# A nanobody against the helices of a YlxR family protein

One glutamate stands out on this target, a YlxR family protein from Mesomycoplasma. It sits on a helix, with two loops of the starting nanobody converging on it.

The target, possibly a single domain of the protein: MNLNYNRKCIVCQQVLHVTKLLRFVYKNKQVSIDDLSQNSKISGRGAYVCKQEDQIALLFKKRLLNRSFKTKINSEIYEQLLVEVEKNGQKRTP

The starting nanobody: QVQLQESGGGLVQAGGSLRLSCAASGSIVASSRVGWYRQAPGKQREFVAISVLDINAAAGSVKGRFTISRDNAKNTVYLQMNSLEPEDTAVYYCNVFERMVNYWGQGTQVTVSA

This is the structural model for those sequences.
């Protein structure tokens, strides 16, 4: 993947190369996760979070997407996003 | 150091129910991401259910049958398992994630007979 830009993490406020971030995409009152893999970037307004367990957990704990997207994101969407994060996480080891 | 102790596992007939408990030392459960994972023989450990505050999620294979909950006053995490199937046979592990550290219990065996 050749991504030529940086973005600010909404949790820690640090500016990082996008390959170190998860992108949450808001479009048509829906939220999806874009891991910025090849081919294409998912269309829509993005919010970025470090690929680190503590920052991802804090995103859900404080519902930070509401503030980032300036709208109330309902609980069912957060539940689905949490499933997607856990399914795509490769660190399920002790 | 946080210690986790699972209980409530055992042998149950298909269609039955079990409730797993995970008691944590200290007052860590209220502020933490908590979860249940399982590992069947010959398979990788897989996500079962996870909770962050009031946001709860379950893997597709158990959605509608298994429910994670927590009692923050007792610093305890629960997994209610209904409509059990033989495919649910596994060692179930409690997980608590706090401040960059994953804490795991030793696991409790759940065996579902046909």
């Amino acid at each position: 993947m050749n991504l030529n830009y940086n973005r600010k993490c909404i949790v820690c406020q640090q500016v990082l190369h996008v390959t170190k971030l998860l992108r949450f995409v808001y479009k048509n009152k829906q939220v999806s996760i874009d891991d910025l893999s090849q081919n294409s970037k998912i269309s829509g307004r993005g919010a970025y979070v470090c690929k680190q367990e503590d920052q991802i957990a804090l995103l859900f704990k404080k519902r930070l997407l509401n503030r980032s997207f300036k709208t109330k994101i309902n609980s069912e969407i957060y539940e689905q996003l949490l499933v997607e994060v856990e399914k795509n996480g490769q660190k399920r080891t002790p | 150091q946080v210690q986790l102790q699972e209980s409530g596992g055992g042998l149950v007939q298909a269609g039955g129910s079990l409730r797993l408990s995970c008691a944590a030392s200290g007052s860590i459960v209220a502020s933490s991401r908590v979860g249940w994972y399982r590992q069947a023989p010959g398979k990788q450990r897989e996500f079962v259910a996870i909770s962050v505050l009031d946001i709860n999620a379950a893997a597709g294979s158990v959605k509608g049958r298994f429910t994670i909950s927590r009692d923050n006053a007792k610093n305890t995490v629960y997994l209610q398992m209904n409509s059990l199937e033989p495919e649910d046979t596994a060692v179930y592990y409690c997980n608590v994630f706090e401040r960059m550290v994953n804490y795991w219990g030793q696991g409790t065996q759940v065996t579902v007979s046909a």

That glutamate is Glu53. Nearby, the target's Phe60 and Leu82 offer a hydrophobic surface to the binder's CDR2 loop. Numbering runs sequentially along each chain, without an antibody scheme. Every structure here is predicted, and every effect comes from comparing computed interfaces, not from measurement.

## The acidic patch

What happens when the binder's Met100, in CDR3, becomes Gly? Predicted affinity is about unchanged, and Met stays. It packs against the target's Asp54, while Gly makes no steady contact. A greasy chain lying against a carboxylate may have little to contribute.

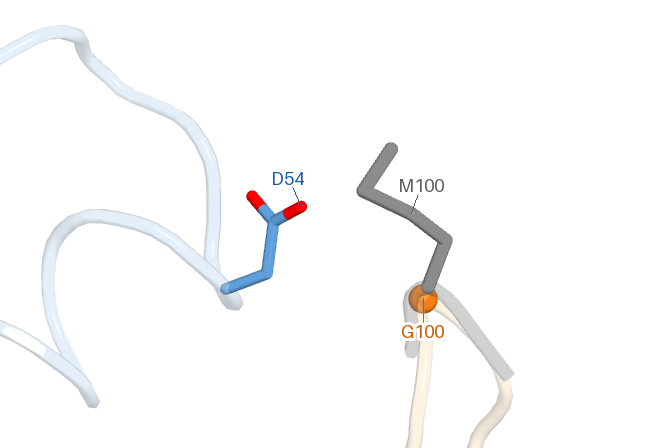
Met100 to Gly beside the target's Asp54, with the old side chain in gray, the new in orange and target residues in blue. These views use one predicted model apiece and draw its polar contacts as dashes; the description keeps to bonds found in a majority of the models.

How does Arg33 to Phe fare in the binder's CDR1? The variant underperforms badly in silico and is dropped. Arg forms salt bridges with the target's Glu53 and Glu86, which Phe cannot do. The model finds no reliable placement for this variant, so its contacts are unknown.

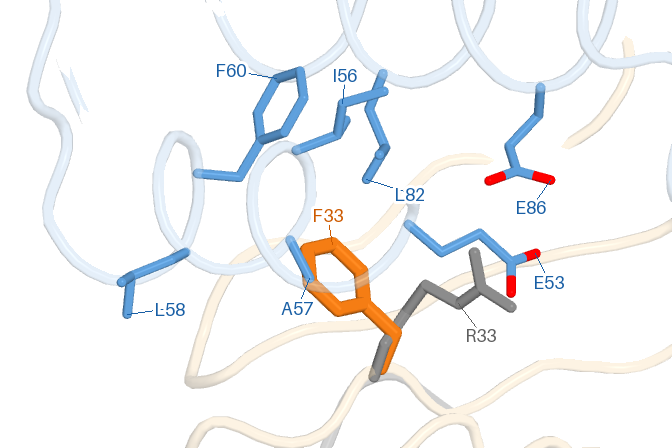
Arg33 to Phe overlaid on the earlier pose, near the target's Glu53, Leu82 and Glu86.

## The hydrophobic face

What about trimming the binder's Ala57, in CDR2, to Gly? The calculation favors it, and this becomes the working design. Ala rests on the target's Leu82, whereas Gly only grazes Val83. The binder's Ile55 now reaches Leu82, so removing the methyl may let a larger hydrophobic neighbor settle in.

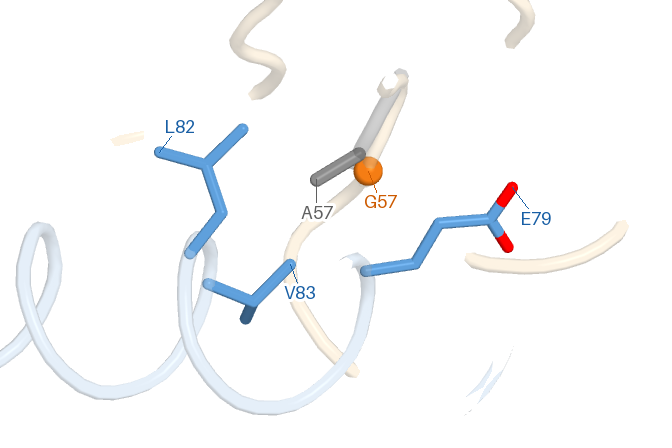
Ala57 to Gly, with the target's Glu79, Leu82 and Val83.

And lengthening the binder's Val52 to Leu, in the same loop? Predicted affinity decreases, so Val stays. Both touch the target's Phe60 and Leu82, but Leu trades Lys61 for Ala57. The binder's Arg33 regains a salt bridge to Glu86, while its Ser31 loses a backbone hydrogen bond to Lys61 and its Phe47 leaves Gln90. The longer chain may nudge its neighbors out of place.

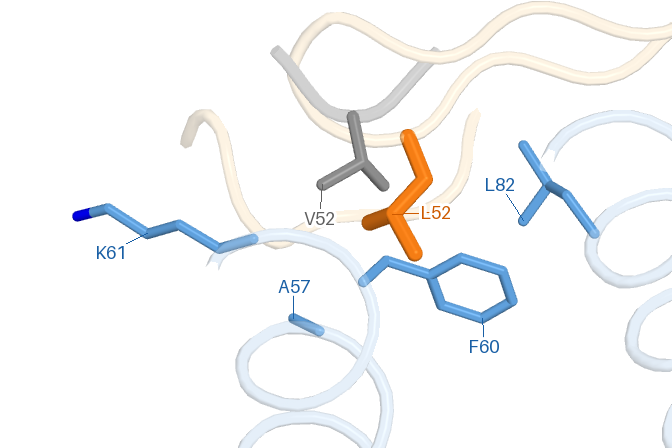
Val52 to Leu among the target's Ala57, Phe60, Lys61 and Leu82.

## Around the target's Glu53

What does Arg33 to Phe do with Gly57 in the binder? The predicted effect is strongly negative, and Arg remains. The salt bridge to the target's Glu53 gives way to packing on Glu53, Ile56, Leu82 and Lys91, and the nanobody shifts. Its CDR3 gains contacts, including a backbone hydrogen bond from Arg99 to Glu53, but Ser31 loses its bond to Lys61 and Phe47 leaves Lys87 and Gln90. The new packing apparently cannot cover these losses.

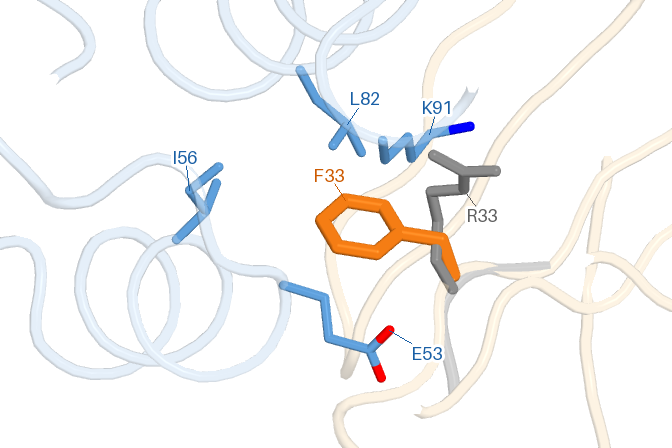
Arg33 to Phe near the target's Glu53, Ile56, Leu82 and Lys91, with the old binder overlaid on the new pose.

How about the binder's Arg33 to Asp? It is predicted to bind far worse and is set aside. No dependable pose emerges. Putting a negative charge where Arg pairs with the target's Glu53 probably turns attraction into repulsion.

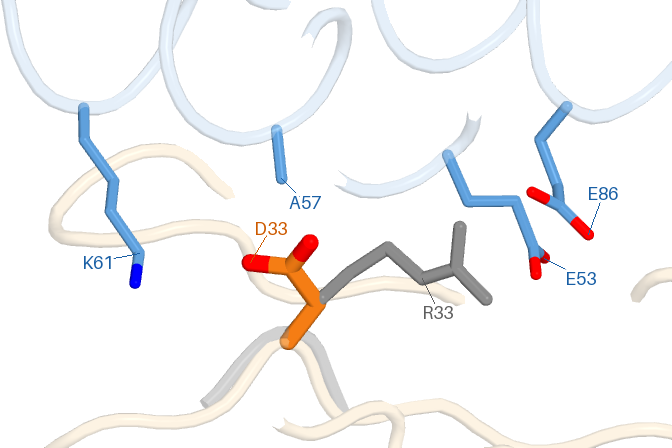
Arg33 to Asp overlaid on the earlier pose, near the target's Glu53 and Glu86.

What if the binder takes Arg33 to Phe together with Leu53 to Phe in CDR2? The pair outperforms the working design in silico, and both mutations are kept. In a shifted pose, Phe33 gives up Arg's salt bridge and lies against the target's Glu53, Ile56, Ala57 and Leu82. Phe53 keeps Leu's contact with Lys61 and adds Ala57.

The binder's Val52 also moves from Lys61 to Ala57, its Lys63 pairs with Glu76, and its Arg99 backbone bonds to Glu53, though the Ser31 bond and Phe47's contact with Gln90 disappear. Phe33 alone is heavily disfavored on this background, so Phe53 changes the verdict, perhaps by helping enclose the target's small Ala57. Phe53 is never tested alone.

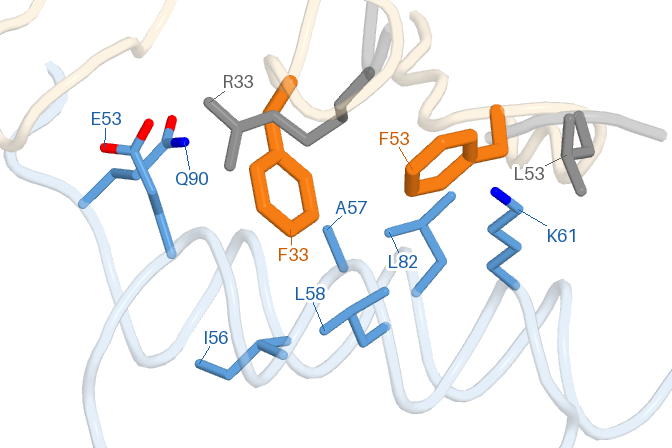
Arg33 to Phe and Leu53 to Phe, with the target's Glu53, Ile56, Ala57, Lys61 and Leu82.

What comes of the binder's Phe97 to Lys, in CDR3? The calculation is essentially indifferent, and Phe stays. Both lie against the target's Glu53. Lys adds a salt bridge to Glu86, but the binder's Arg99 loses its backbone bond to Glu53, and the two may cancel.

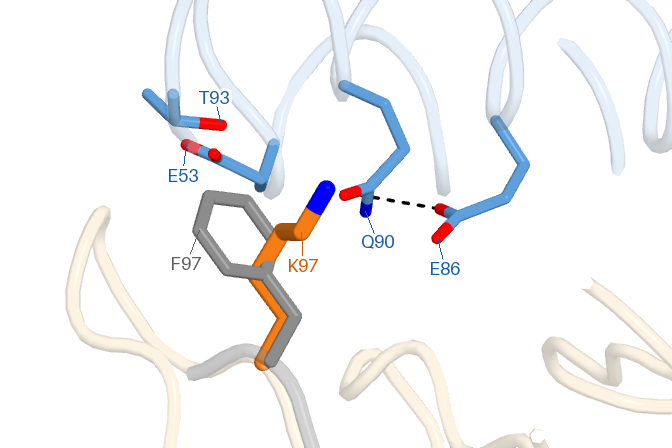
Phe97 to Lys near the target's Glu53 and Glu86.

## Along the target's Ala57 and Leu82

Does the binder's Ser51 to Gly, in CDR2, make a difference? The predicted effect is neutral, so Ser remains. Either residue only brushes the target's Leu82. The binder's Ser31 gains contact with the target's Asp54 and its Ile50 with Val83, without apparent benefit.

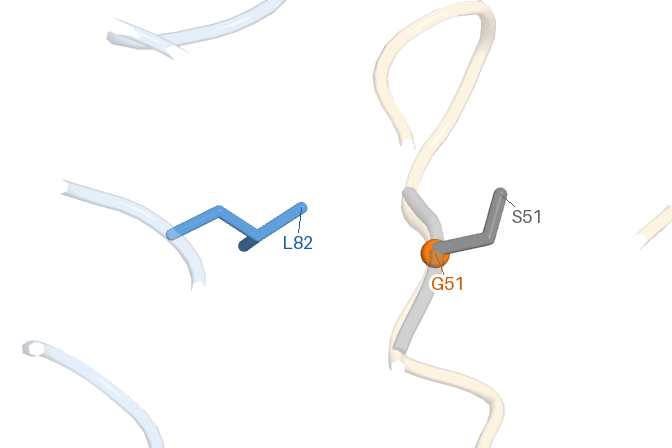
Ser51 to Gly beside the target's Leu82.

What follows from the binder's Phe33 to Asn? Predicted affinity decreases sharply, and Phe is retained. In place of the ring's broad packing, Asn just skims the target's Glu53, Ala57 and Arg92. The pose moves, breaking the binder's Lys63 salt bridge and the backbone bonds from its Arg99 and Met100 to Glu53. Like Asp, Asn seems too short and polar for this space.

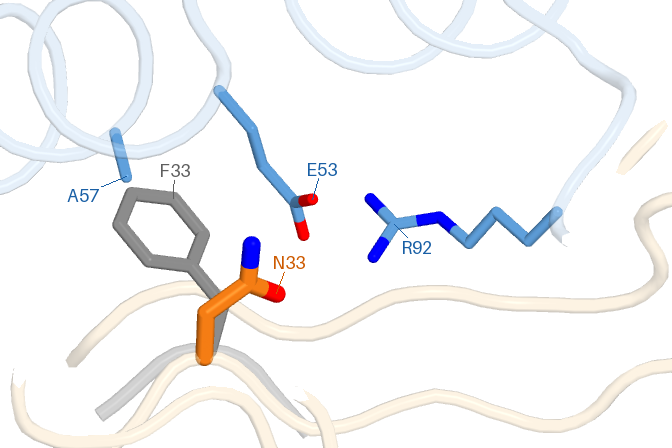
Phe33 to Asn near the target's Glu53, Ala57 and Arg92, with the old binder overlaid on the new pose.

And the binder's Ser31 to Arg, in CDR1? This variant underperforms in silico and is not kept. Ser lightly touches the target's Ala57, while Arg finds no lasting partner for its charge. The salt bridge between the binder's Lys63 and the target's Glu76 also goes.

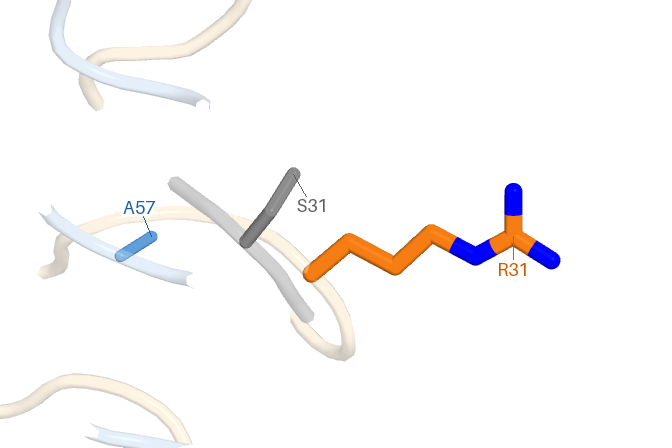
Ser31 to Arg near the target's Ala57.

## CDR2 and the edges of the site

How do Ile50 to Tyr and Ile55 to Glu fare together in the binder's CDR2? The calculation strongly disfavors them, and both isoleucines stay. Ile50 normally packs on the target's Leu82 and Glu86, and Ile55 on Phe60, Arg63, Tyr78, Glu79 and Leu82. The variant has no trustworthy pose. Tyr may crowd the interface, or Glu may bury a charge near Glu79, but the effects cannot be separated.

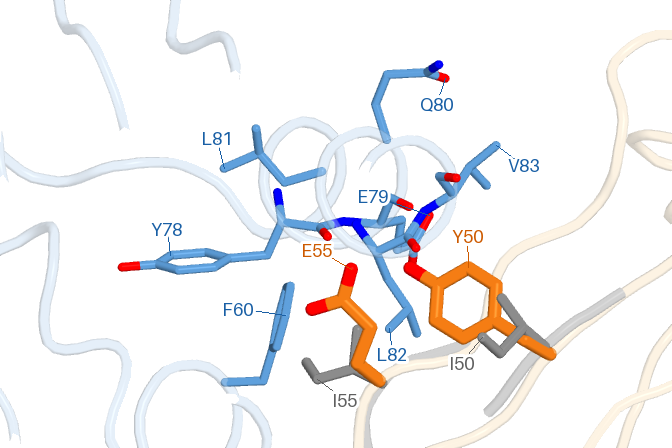
Ile50 to Tyr and Ile55 to Glu overlaid on the earlier pose, near the target's Phe60, Tyr78, Glu79 and Leu82.

What about Ile55 to Leu with Ala58 to Ser, in the same binder loop? The pair is predicted to bind worse and is discarded. Leu keeps Ile's contacts except the target's Leu82, and Ser grazes Val83 just as Ala does. The binder's Asn56 gains a backbone bond to Glu79, while its Lys63 loses Glu76. Ile's branching may fit better, though neither mutation is isolated.

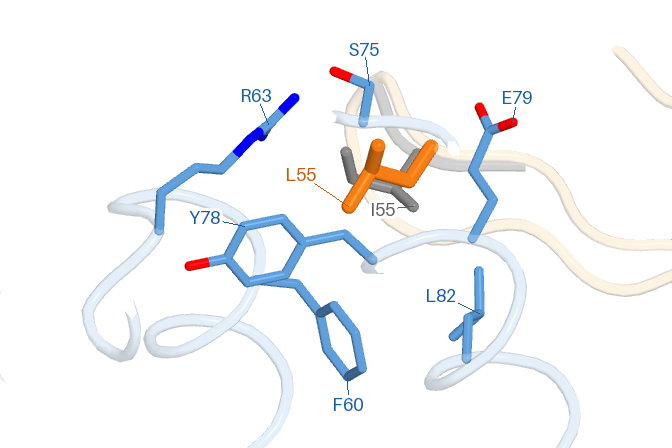
Ile55 to Leu among the target's Phe60, Arg63, Tyr78, Glu79 and Leu82.

Where does the binder's Ser31 to Phe land? Predicted affinity holds about level, so Ser stays. The ring swaps a light touch on the target's Ala57 for packing on Asp54. The binder's Lys63 salt bridge disappears here too, so neither that loss nor bulk alone readily explains the Arg31 result.

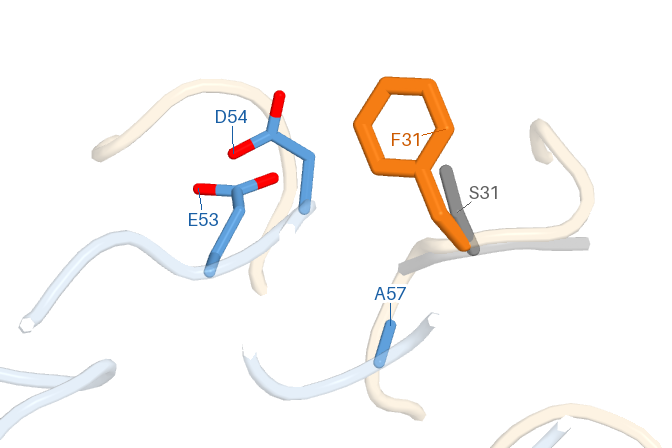
Ser31 to Phe near the target's Glu53, Asp54 and Ala57.

What happens when the binder's own Asp54, in CDR2, becomes Leu? The predicted effect is large and negative, and Asp stays. Its salt bridge to the target's Arg63 vanishes, and Leu makes no stable contact. The binder's Ile55 also leaves Arg63, its Lys63 loses Glu76, and its Met100 loses the bond to Glu53. The charge pair probably helps position the whole loop.

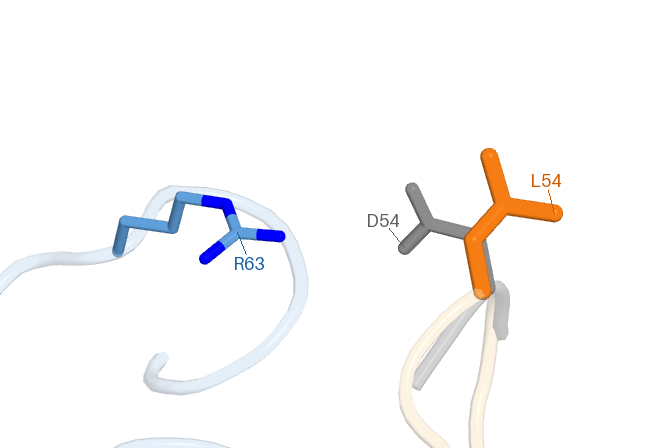
The binder's Asp54 to Leu beside the target's Arg63.

How does the binder's Glu98 to Gln, in CDR3, compare? Predicted affinity increases, and the mutation joins the working design. Both residues make only glancing contact with the target's Glu53, so contacts do not explain the gain. Removing a negative charge near that glutamate may ease repulsion.

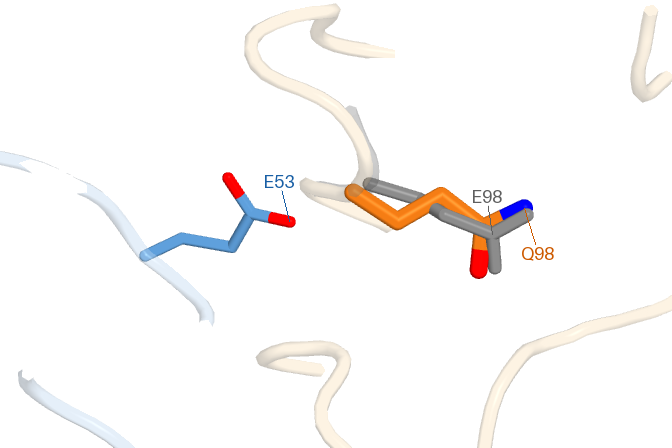
Glu98 to Gln near the target's Glu53.

## What this surface asks of a binder

The best design combines Arg33 to Phe, Leu53 to Phe, Ala57 to Gly and Glu98 to Gln. It far outperforms the starting nanobody in silico, with a confidently predicted interface.

Its sequence: QVQLQESGGGLVQAGGSLRLSCAASGSIVASSFVGWYRQAPGKQREFVAISVFDINGAAGSVKGRFTISRDNAKNTVYLQMNSLEPEDTAVYYCNVFQRMVNYWGQGTQVTVSA

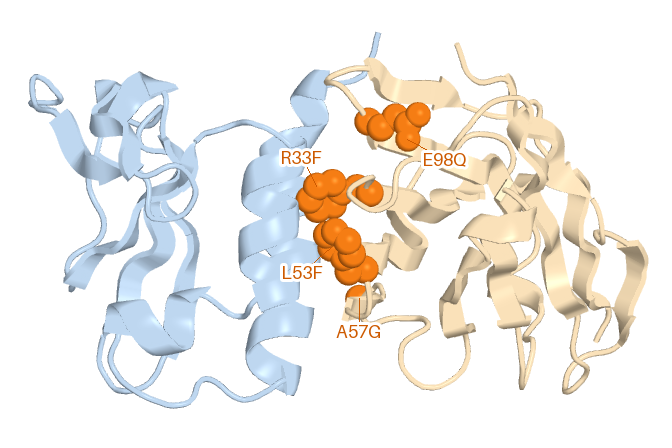
The final complex, with the target in pale blue, the binder in pale orange and side chains that differ from the start as orange spheres.

The predictions favor a hydrophobic core over the target's Ala57, Phe60 and Leu82. The binder supplies it with compact, branched Ile50, Val52 and Ile55, with Gly57 leaving room, and with Phe33 accompanied by Phe53.

Around that core, they favor an acidic residue at binder position 54 facing the target's Arg63, and neutral Gln at 98 near Glu53. In the final model, the backbone of the binder's Arg99 and Met100 bonds to Glu53, its Tyr37 to Glu86 and its Asn102 to Arg92. Binder positions 51, 97 and 100 tolerate the substitutions tried.

The calculations argue against short polar residues at binder position 33, Phe33 without Phe53, Leu at 52 or 54, Arg at 31, and either of the paired mutations that replace Ile55.